The target is a DUF6429 domain-containing protein from Pseudomonadota, or possibly one domain of it, and the binder is an antibody Fv.

Target sequence: MAINKDKIDDAALALLYLTLHDDYRAWKGFDWGVLGRLHDKGMIDDPVGKVKSVVFTHEGLERAKMLFKELFEEQDPGGKGRA

Starting design: VH: EVQLVESGGGLVQPGGSLRLSCAASGFNFSRSAMNWVRQAPGKGLEWVGEIRSKYSDGTTHYAESVKGRFTISRDDSKNSLYLQMNSLKTEDTAVYYCARKLLHKGPFDDDHDGEDPWGQGTTVTVSS VL: DIVMTQTPLSLSVTPGQPASISCKSSQSFDPRHPYPLPNWVLQKPGQSPQRLIYEASKRASGVPDRFSGSGSGTDFTLKISRVEAEDVGVYYCMQAYNGLTFGQGTKLEIK

Computed backbone of the complex, before any changes:
């Protein structure tokens, strides 16, 4: 069974939004491979360092909000959720 | 709805002290960086300082003109922001506002993206 | 320290005509970062400030669509497509990198 790293990265980015604090910061709480790929994709600033938070880029924060809504927001009563 | 209400202003002599308060509601105050902004009579807006959330260890930063004299603090259990002003000077005379930096809602907040109400401010007059 | 410089500092406009205000920063802003994208703040006579635009181009809640913001790098612009009497006041650009920094303000008046 092949593992879809892009789906992992999307889920991690959405969960970083869960930890949003001080405008555009999130907890540094994922594997370095995931954080590295998110940085390479332009979603967060360089995660390497002693600071315990990561910083969203503009694009990263907007995408994190969108992914959080897609993954975790409940649908309207009359609609169908995504398959 | 987001609301910010300043209080505690008054008339004080040079060298005196005063403590301002800001009551916040309608957003996740405990995760938000908060700022004090002032406006002297007939002048533009001037940043005074900021305090970050406990998730950034409550780090504070100040404008050079107030550093060493003013102290920002917060009480998350009361959704309140404070400004302790010591060694006041006549140039500190202004209307003082509290403000947020960015307008992003958190993941559990009601949709308040783009809401930025300011309060009436509170007036500090430093005069002999 | 980031310096925000506005032009013009004063503007008189006939109602219904467009208006444009420029803001230059002393430091270039990377559009890929959430900060320090500029904001625009309006203070109407006798009132508290209100945010019009955040993140360079997003309108704050309740702000009419005749207000728009644009720009990148060091150069940012606020445009009002049709000025109305209620738009009178002082407009500030503001950046939020490590604190808040305001421009000098642009006073908009009706002819």
């Amino acid at each position: 069974m092949a593992i879809n790293k892009d789906k992992i990265d999307d889920a991690a980015l959405a969960l970083l939004y869960l930890t949003l604090h001080d405008d555009y910061r999130a907890w540094k709480g994922f594997d370095w491979g995931v954080l590295g790929r998110l940085h390479d994709k332009g979603m967060i600033d360089d995660p390497v360092g002693k600071v315990k938070s990561v910083v969203f880029t503009h694009e990263g924060l907007e995408r994190a909000k969108m992914l959080f809504k897609e993954l975790f927001e409940e649908q309207d009563p009359g609609g169908k959720g995504r398959a | 709805e987001v609301q910010l209400v300043e209080s505690g202003g008054g008339l004080v002599q040079p060298g005196g002290s005063l403590r301002l308060s800001c009551a916040a509601s309608g957003f996740n105050f405990s995760r938000s960086a908060m700022n004090w902004v002032r406006q002297a009579p007939g002048k533009g807006l001037e940043w005074v300082g900021e305090i970050r959330s406990k998730y950034s260890d409550g780090t504070t930063h100040y404008a050079e003109s107030v550093k060493g004299r003013f102290t920002i603090s917060r009480d998350d259990s009361k959704n309140s922001l404070y400004l302790q002003m010591n060694s006041l000077k006549t140039e500190d005379t202004a209307v003082y506002y509290c403000a947020r930096k960015l307008l992003h809602k958190g993941p559990f907040d009601d949709d308040h993206d783009g809401e930025d109400p300011w309060g009436q401010g509170t007036t500090v007059t430093v005069s002999s | 320290d980031i310096v925000m410089t506005q032009t013009p500092l004063s503007l008189s406009v006939t109602p219904g005509q467009p208006a444009s205000i420029s803001c230059k920063s002393s430091q270039s802003f990377d559009p890929r970062h959430p900060y320090p994208l500029p904001n625009w703040v309006l203070q109407k006579p006798g009132q508290s400030p209100q945010r019009l635009i955040y993140e360079a181009s997003k309108r704050a809640s309740g702000v009419p669509d005749r207000f728009s913001g644009s720009g990148s790098g060091t150069d940012f612009t606020l445009k009002i497509s049709r000025v109305e009497a209620e738009d009178v006041g002082v407009y500030y650009c503001m950046q939020a990198y490590n604190g808040l920094t305001f421009g000098q303000g642009t006073k908009l008046e009706i002819k």

Numbering runs sequentially along each chain shown. The site includes a target loop carrying His21, Asp22, Asp23 and Tyr24, with Trp27 nearby. Neighbouring helices offer hydrophobic side chains such as Leu18 and Leu61, along with the polar His58, Glu62 and Lys65.

All structures and binding outcomes here are computed estimates, and none has been measured. Each variant is built on and compared with the working design, the best so far.

What does heavy-chain L102H do? The leucine rests against target Asp23 and Tyr24, and its backbone hydrogen-bonds to Asp23.

Prediction: Binding is expected to stay about the same, so the mutation is not kept. Histidine touches both residues but loses the hydrogen bond, which suggests that leucine offers nothing essential here.

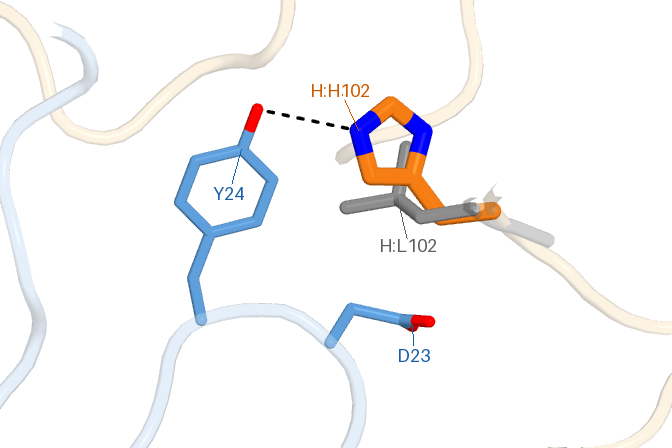
Heavy-chain L102H beside target Asp23 and Tyr24, with the old side chain in gray, the new one in orange and target residues in blue. Here and below, any dashes link polar atoms that lie close in one sampled model; the text counts only contacts that most of the models share.

What about heavy-chain R52L/H104G? Arg52 touches target Asp22 and lies near target Arg25, a like charge. His104 contacts target Leu61 and hydrogen-bonds to target Lys65.

Prediction: Modelled binding is essentially unchanged, and the working design stays. Leu52 still meets Asp22, while Gly104 has no lasting contact and heavy-chain Asp113 loses its salt bridge to Lys65. Relief of charge repulsion may offset those losses.

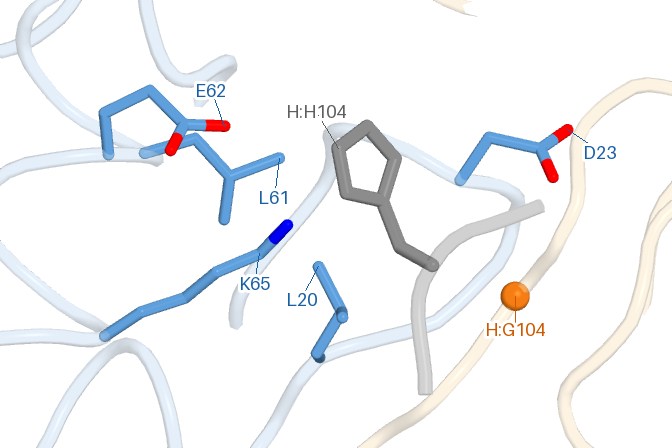
Heavy-chain H104G with target Asp23, Leu61 and Lys65.

How does heavy-chain L102G/H104G fare with light-chain P36T? Leu102 and His104 together cover target Asp23, Tyr24, Leu61 and Lys65, while Pro36 has no consistent contact.

Prediction: This variant is expected to be a weaker binder and is dropped. Gly102 keeps the backbone bond to Asp23, but both glycines give up side-chain packing, and their loop, CDR-H3, loses contacts with target Tyr17 and Phe68. Two added glycines may leave it too flexible.

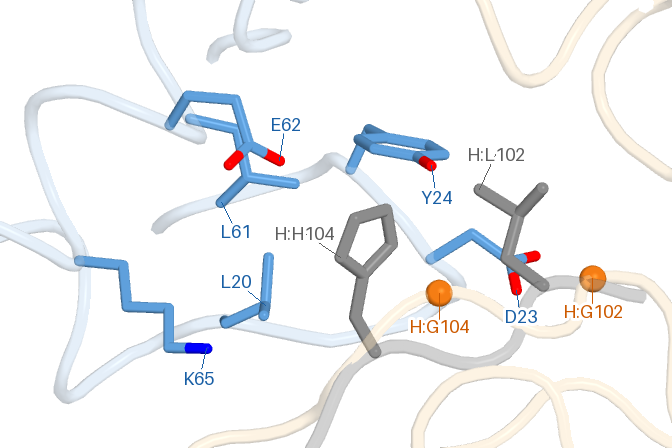
Heavy-chain L102G/H104G with target Asp23, Tyr24, Leu61 and Lys65.

What follows from heavy-chain R52I with light-chain R32K/E55I? Arg52 lies against target Asp22, Arg32 grazes target Thr57 and Glu59, and Glu55 hydrogen-bonds to target His58 near the acidic target Glu62.

Prediction: Expected binding hardly moves, and nothing is carried forward. Lys32 settles against Thr57, but the isoleucines only brush Asp22 and His58. Reduced repulsion and reduced contact may cancel out.

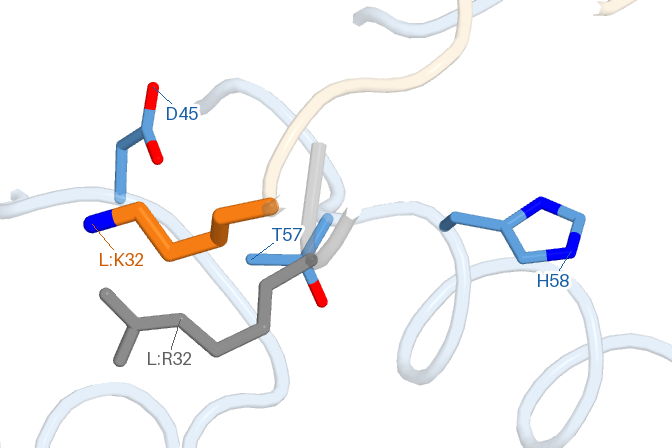
Light-chain R32K near target Asp45, Thr57 and His58.

What if heavy-chain K105R accompanies light-chain P34T/E55L? The Lys105 backbone bonds to target Tyr17, Pro34 sits against target Tyr24 and Phe56, and Glu55 bonds to target His58.

Prediction: The variant is about as likely to bind, by the model, and is set aside. Arg105 preserves the backbone bond. Thr34 and Leu55 make only glancing contacts, and light-chain Lys58 loses its salt bridge to target Glu62. New packing of light-chain Tyr35 against His58 may compensate.

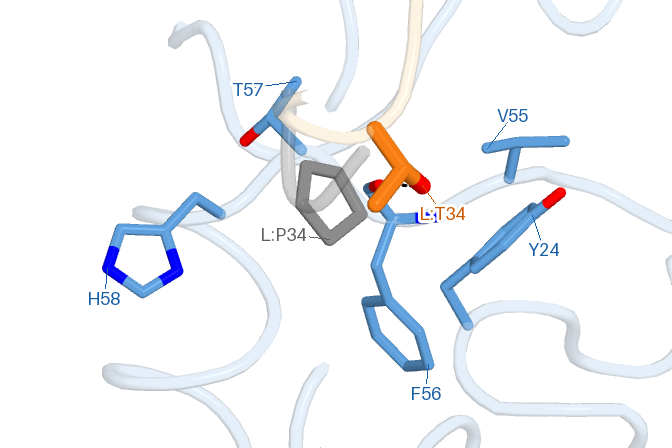
Light-chain P34T near target Tyr24, Phe56 and His58.

What does heavy-chain R52K do alone? This CDR-H2 arginine touches target Asp22, with its positive charge close to target Arg25.

Prediction: The mutation is predicted to boost binding and enters the working design. Lysine keeps the Asp22 contact, escapes Arg25 and forms a salt bridge with target Asp23. The leucine and isoleucine tried earlier cannot make that bridge, so a better-placed positive charge is the likely benefit.

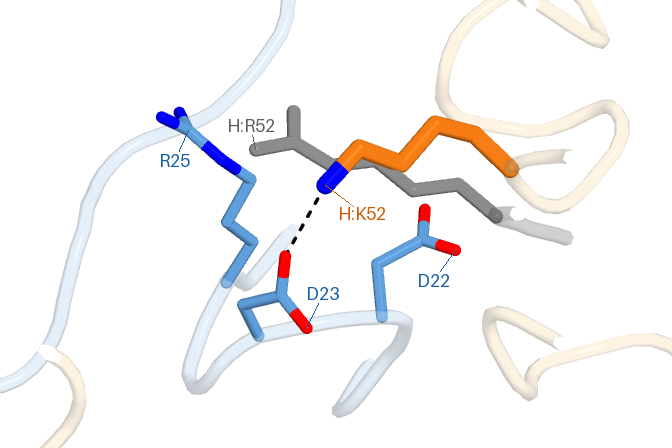
Heavy-chain R52K with target Asp22, Asp23 and Arg25.

How does heavy-chain K105Y combine with light-chain D30P/P34G? Lys105 bonds through its backbone to target Tyr17, Asp30 has no regular partner, and Pro34 now lies against target Tyr24, Thr57 and His58.

Prediction: Predicted binding is stronger, and all three mutations are kept. Tyr105 and Pro30 make no stable contact, Gly34 skims His58, and light-chain Tyr35 comes to rest on that histidine. CDR-L1 may be reshaped, but the contacts do not clearly explain the gain or single out a mutation.

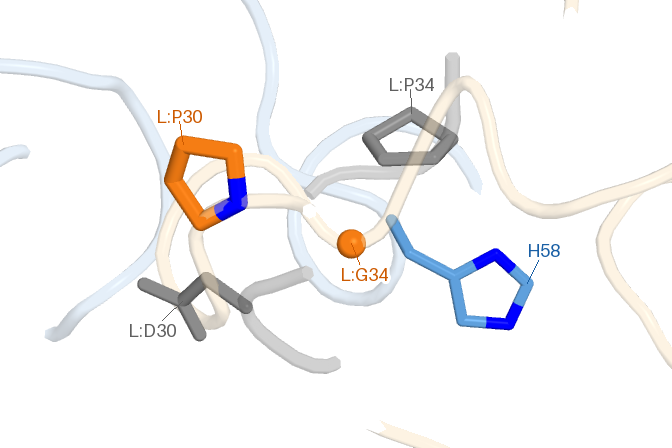
Light-chain D30P/P34G near target His58, with the old binder laid onto the new pose.

What comes of heavy-chain L102G with light-chain A96S? Leu102 now leans on target Tyr24, while Ala96 in CDR-L3 has no persistent target contact.

Prediction: This variant is expected to be a stronger binder and becomes the working design. Gly102 only grazes target Asp23, but the backbones of heavy-chain Leu103 and His104 now hydrogen-bond to it, replacing salt bridges from heavy-chain Lys52 and Lys101. Heavy-chain Arg31 also gains a bond to the target Thr19 backbone. Glycine may let CDR-H3 fit more closely when His104 is retained, although the serine could contribute.

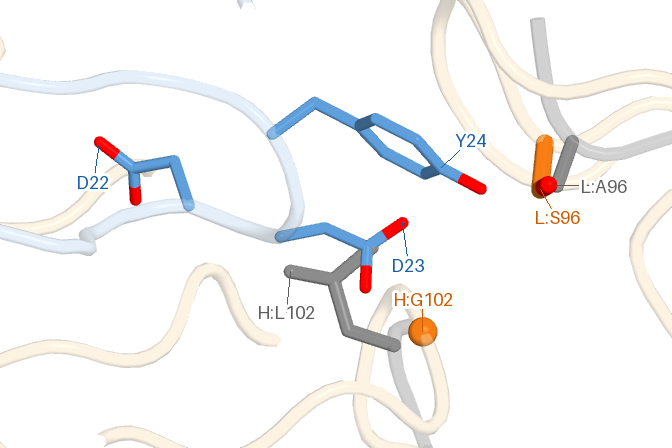
Heavy-chain L102G and light-chain A96S with target Asp22, Asp23 and Tyr24.

What about heavy-chain S53Q/G102Y? Ser53 hydrogen-bonds to target Asp22 through both backbone and side chain, and Gly102 lightly touches target Asp23.

Prediction: The variant is far less likely to bind, by the model, and is discarded. No reliable bound arrangement emerges, so its contacts cannot be described. Either larger side chain could crowd the target's acidic loop.

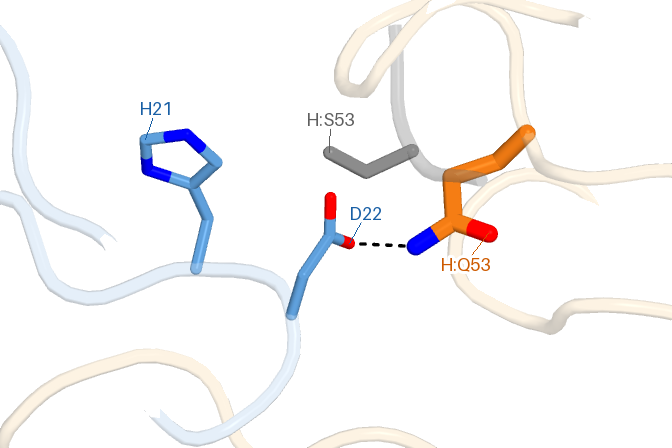
Heavy-chain S53Q beside target His21 and Asp22.

What does light-chain G99L do? This CDR-L3 glycine makes no sustained contact with the target.

Prediction: It is predicted to diminish binding sharply, so glycine stays. Leucine finds no target partner either, yet heavy-chain contacts with target Thr19, Asp22 and Lys65 are lost or rearranged. The effect seems indirect, perhaps through the packing of the antibody's own loops.

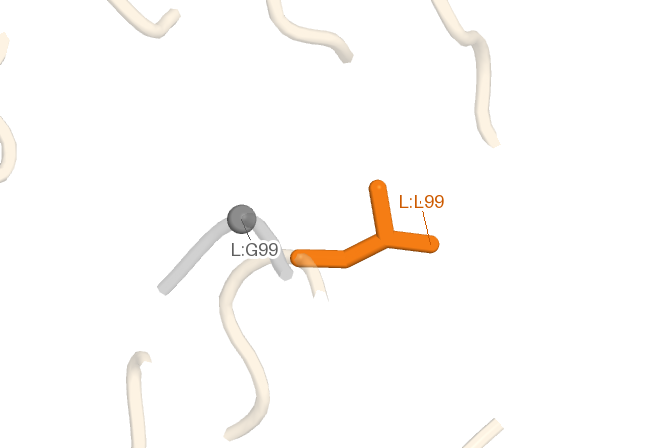
Light-chain G99L, with no target residue close enough to draw.

How does heavy-chain G102D fare? The glycine makes only slight contact with target Asp23.

Prediction: Predicted binding is much weaker, and the mutation is rejected. The new aspartate presses against target Asp22 and Asp23 and bonds to the Asp23 backbone. Placing a negative charge beside two others probably costs more than the added contact returns.

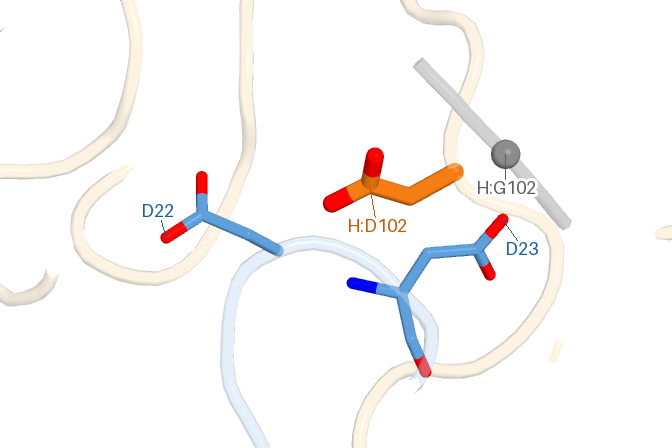
Heavy-chain G102D beside target Asp22 and Asp23.

What if heavy-chain Y55H/G102Q joins light-chain G34V? Tyr55 lies against target His21 and Trp27, Gly102 brushes target Asp23, and Gly34 skirts target Phe56, Thr57 and His58.

Prediction: This is expected to be a weaker binder and is not adopted. His55 keeps the tyrosine's partners, Val34 meets Thr57 and His58, and Gln102 bonds to the backbone of target Asp22 and Asp23. However, heavy-chain Leu103 and His104 lose their backbone bonds to Asp23. Glutamine may displace them, though its role is not isolated.

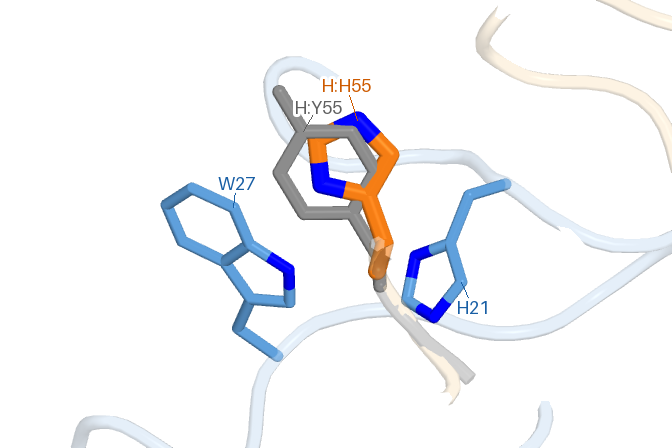
Heavy-chain Y55H with target His21 and Trp27.

What is the effect of light-chain N98D? The asparagine sits in CDR-L3 without a regular target partner.

Prediction: The variant is less likely to bind, by the model, so asparagine remains. Aspartate adds no contact, while heavy-chain Arg31 loses its bond to target Thr19 and light-chain Tyr35 leaves target Val55. Extra negative charge may suit this partly acidic site poorly, but no direct contact explains the result.

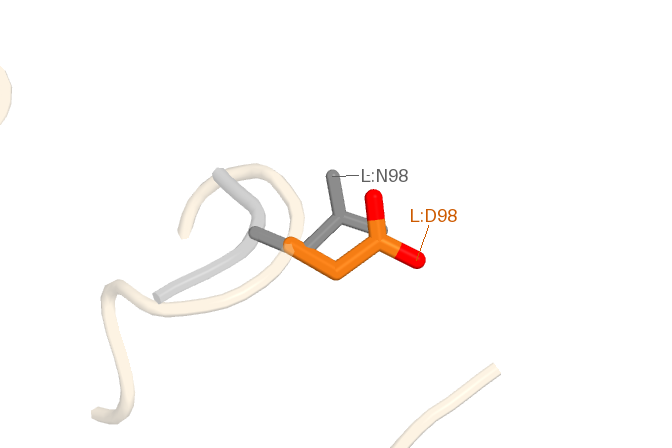
Light-chain N98D, with no target residue near enough to show.

What happens with light-chain E55G? This CDR-L2 glutamate now hydrogen-bonds to target Tyr24 and rests against it and target His58, still near target Glu62.

Prediction: The mutation is predicted to diminish binding greatly and is dropped. Glycine loses these contacts, and heavy-chain His104 loses its backbone bond to target Asp23. Isoleucine and leucine are tolerated here in earlier combinations, so side-chain bulk may matter, or the Tyr24 bond may have become important since.

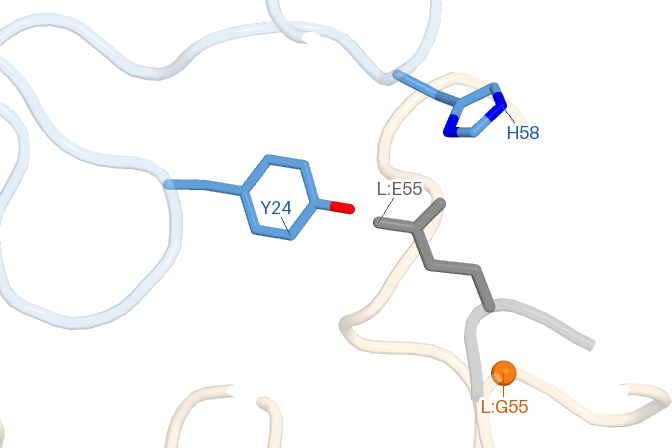
Light-chain E55G with target Tyr24 and His58.

How does heavy-chain H104G fare with light-chain G34P? His104 spans target Asp23, Tyr24, Leu61 and Lys65, while Gly34 lightly touches target Phe56, Thr57 and His58.

Prediction: This variant is expected to be a far weaker binder and is not kept. The restored proline regains its packing, but Gly104 disengages, and neighbouring CDR-H3 bonds to Asp23 and Lys65 disappear. Since an early variant with H104G shows little change, the histidine may matter more in the rearranged loop, though the proline may share responsibility.

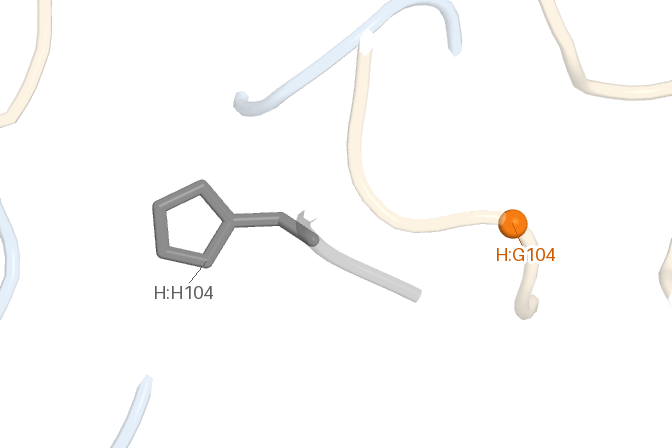
Heavy-chain H104G, with the old binder laid onto the new pose and no target residue close enough to draw.

What does light-chain P36L do? This CDR-L1 proline has no lasting target contact.

Prediction: Computed binding is much the same, and the working design stands. Leucine reaches target Tyr24, and heavy-chain Gly102 gains a backbone bond to target Asp23 as heavy-chain Leu103 and His104 lose theirs. The gains and losses appear to balance.

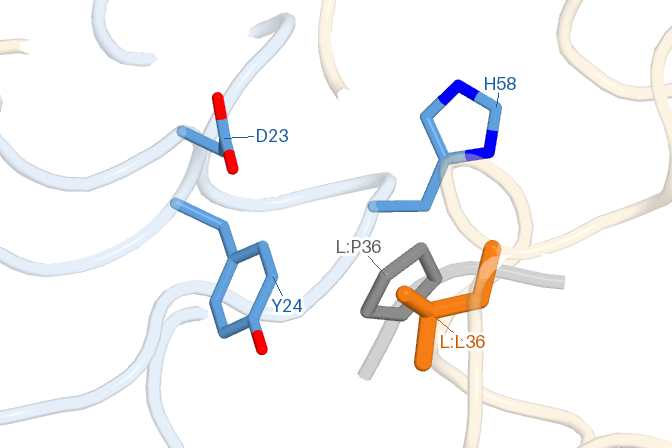
Light-chain P36L near target Asp23, Tyr24 and His58.

What about heavy-chain Y55L/D113E with light-chain H33N? Tyr55 rests on target His21 and Trp27, Asp113 forms a salt bridge with target Lys65, and His33 grazes target Asp45 and Thr57.

Prediction: Predicted binding is far weaker, and the mutations are discarded. Leu55 keeps the same neighbours, Asn33 meets Thr57, and Glu113 leaves Lys65 to heavy-chain Asp111. Losing the aromatic ring or shifting the salt bridge could be responsible, but the effects cannot be separated.

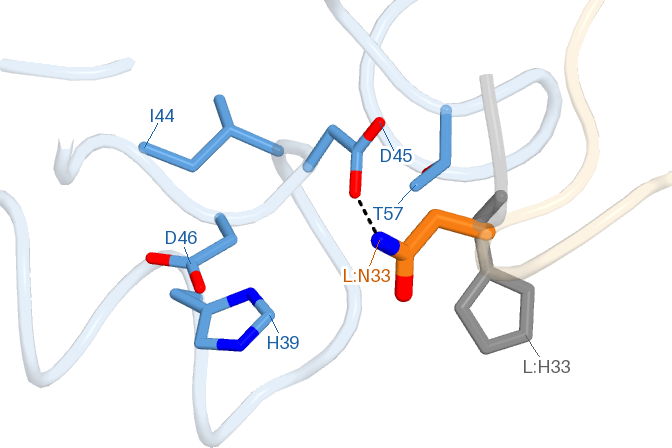
Light-chain H33N near target Asp45, Asp46 and Thr57.

Which design comes out best overall? It carries heavy-chain R52K/L102G/K105Y and light-chain D30P/P34G/A96S. It is expected to be a much stronger binder than the start, with moderate confidence in its modelled interface.

Final design: VH: EVQLVESGGGLVQPGGSLRLSCAASGFNFSRSAMNWVRQAPGKGLEWVGEIKSKYSDGTTHYAESVKGRFTISRDDSKNSLYLQMNSLKTEDTAVYYCARKGLHYGPFDDDHDGEDPWGQGTTVTVSS VL: DIVMTQTPLSLSVTPGQPASISCKSSQSFPPRHGYPLPNWVLQKPGQSPQRLIYEASKRASGVPDRFSGSGSGTDFTLKISRVEAEDVGVYYCMQSYNGLTFGQGTKLEIK

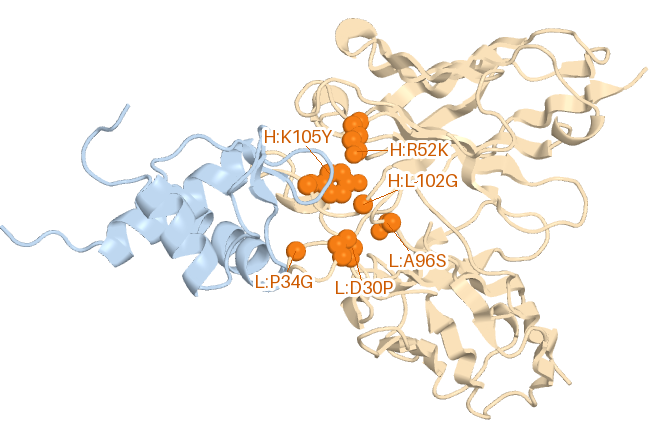
The whole final complex, with the target in pale blue, the binder in pale orange and side chains that differ from the start as orange spheres.

What does this target want from a binder? The predictions favor hydrogen-bond donors around its acidic loop. Heavy-chain Ser53 and Ser56 offer small hydroxyl side chains to target Asp22, the backbones of heavy-chain Leu103 and His104 hold target Asp23, and heavy-chain Arg31 bonds to the nearby target backbone. Glycine is favored at heavy-chain 102 when His104 is present. Lysine is preferred to arginine at heavy-chain 52, although its salt bridge does not persist.

Around that core, the best model places rings on hydrophobic surfaces: heavy-chain Tyr55 on target His21 and Trp27, and heavy-chain Pro107 and Phe108 on target Leu18. Light-chain Glu55 engages target Tyr24 and His58. Opposite charges complete the interface, with heavy-chain Asp57, Asp110 and Asp113 meeting target Lys52, Lys69 and Lys65, respectively, and light-chain Lys58 meeting target Glu62.

In this arrangement, the predictions argue against an acid at heavy-chain 102 or light-chain 98, leucine at light-chain 99, and glycine at light-chain 55. Evidence from combined mutations also cautions against enlarging heavy-chain 53 or 102, removing the heavy-chain His104 side chain, or replacing heavy-chain Tyr55 and Asp113.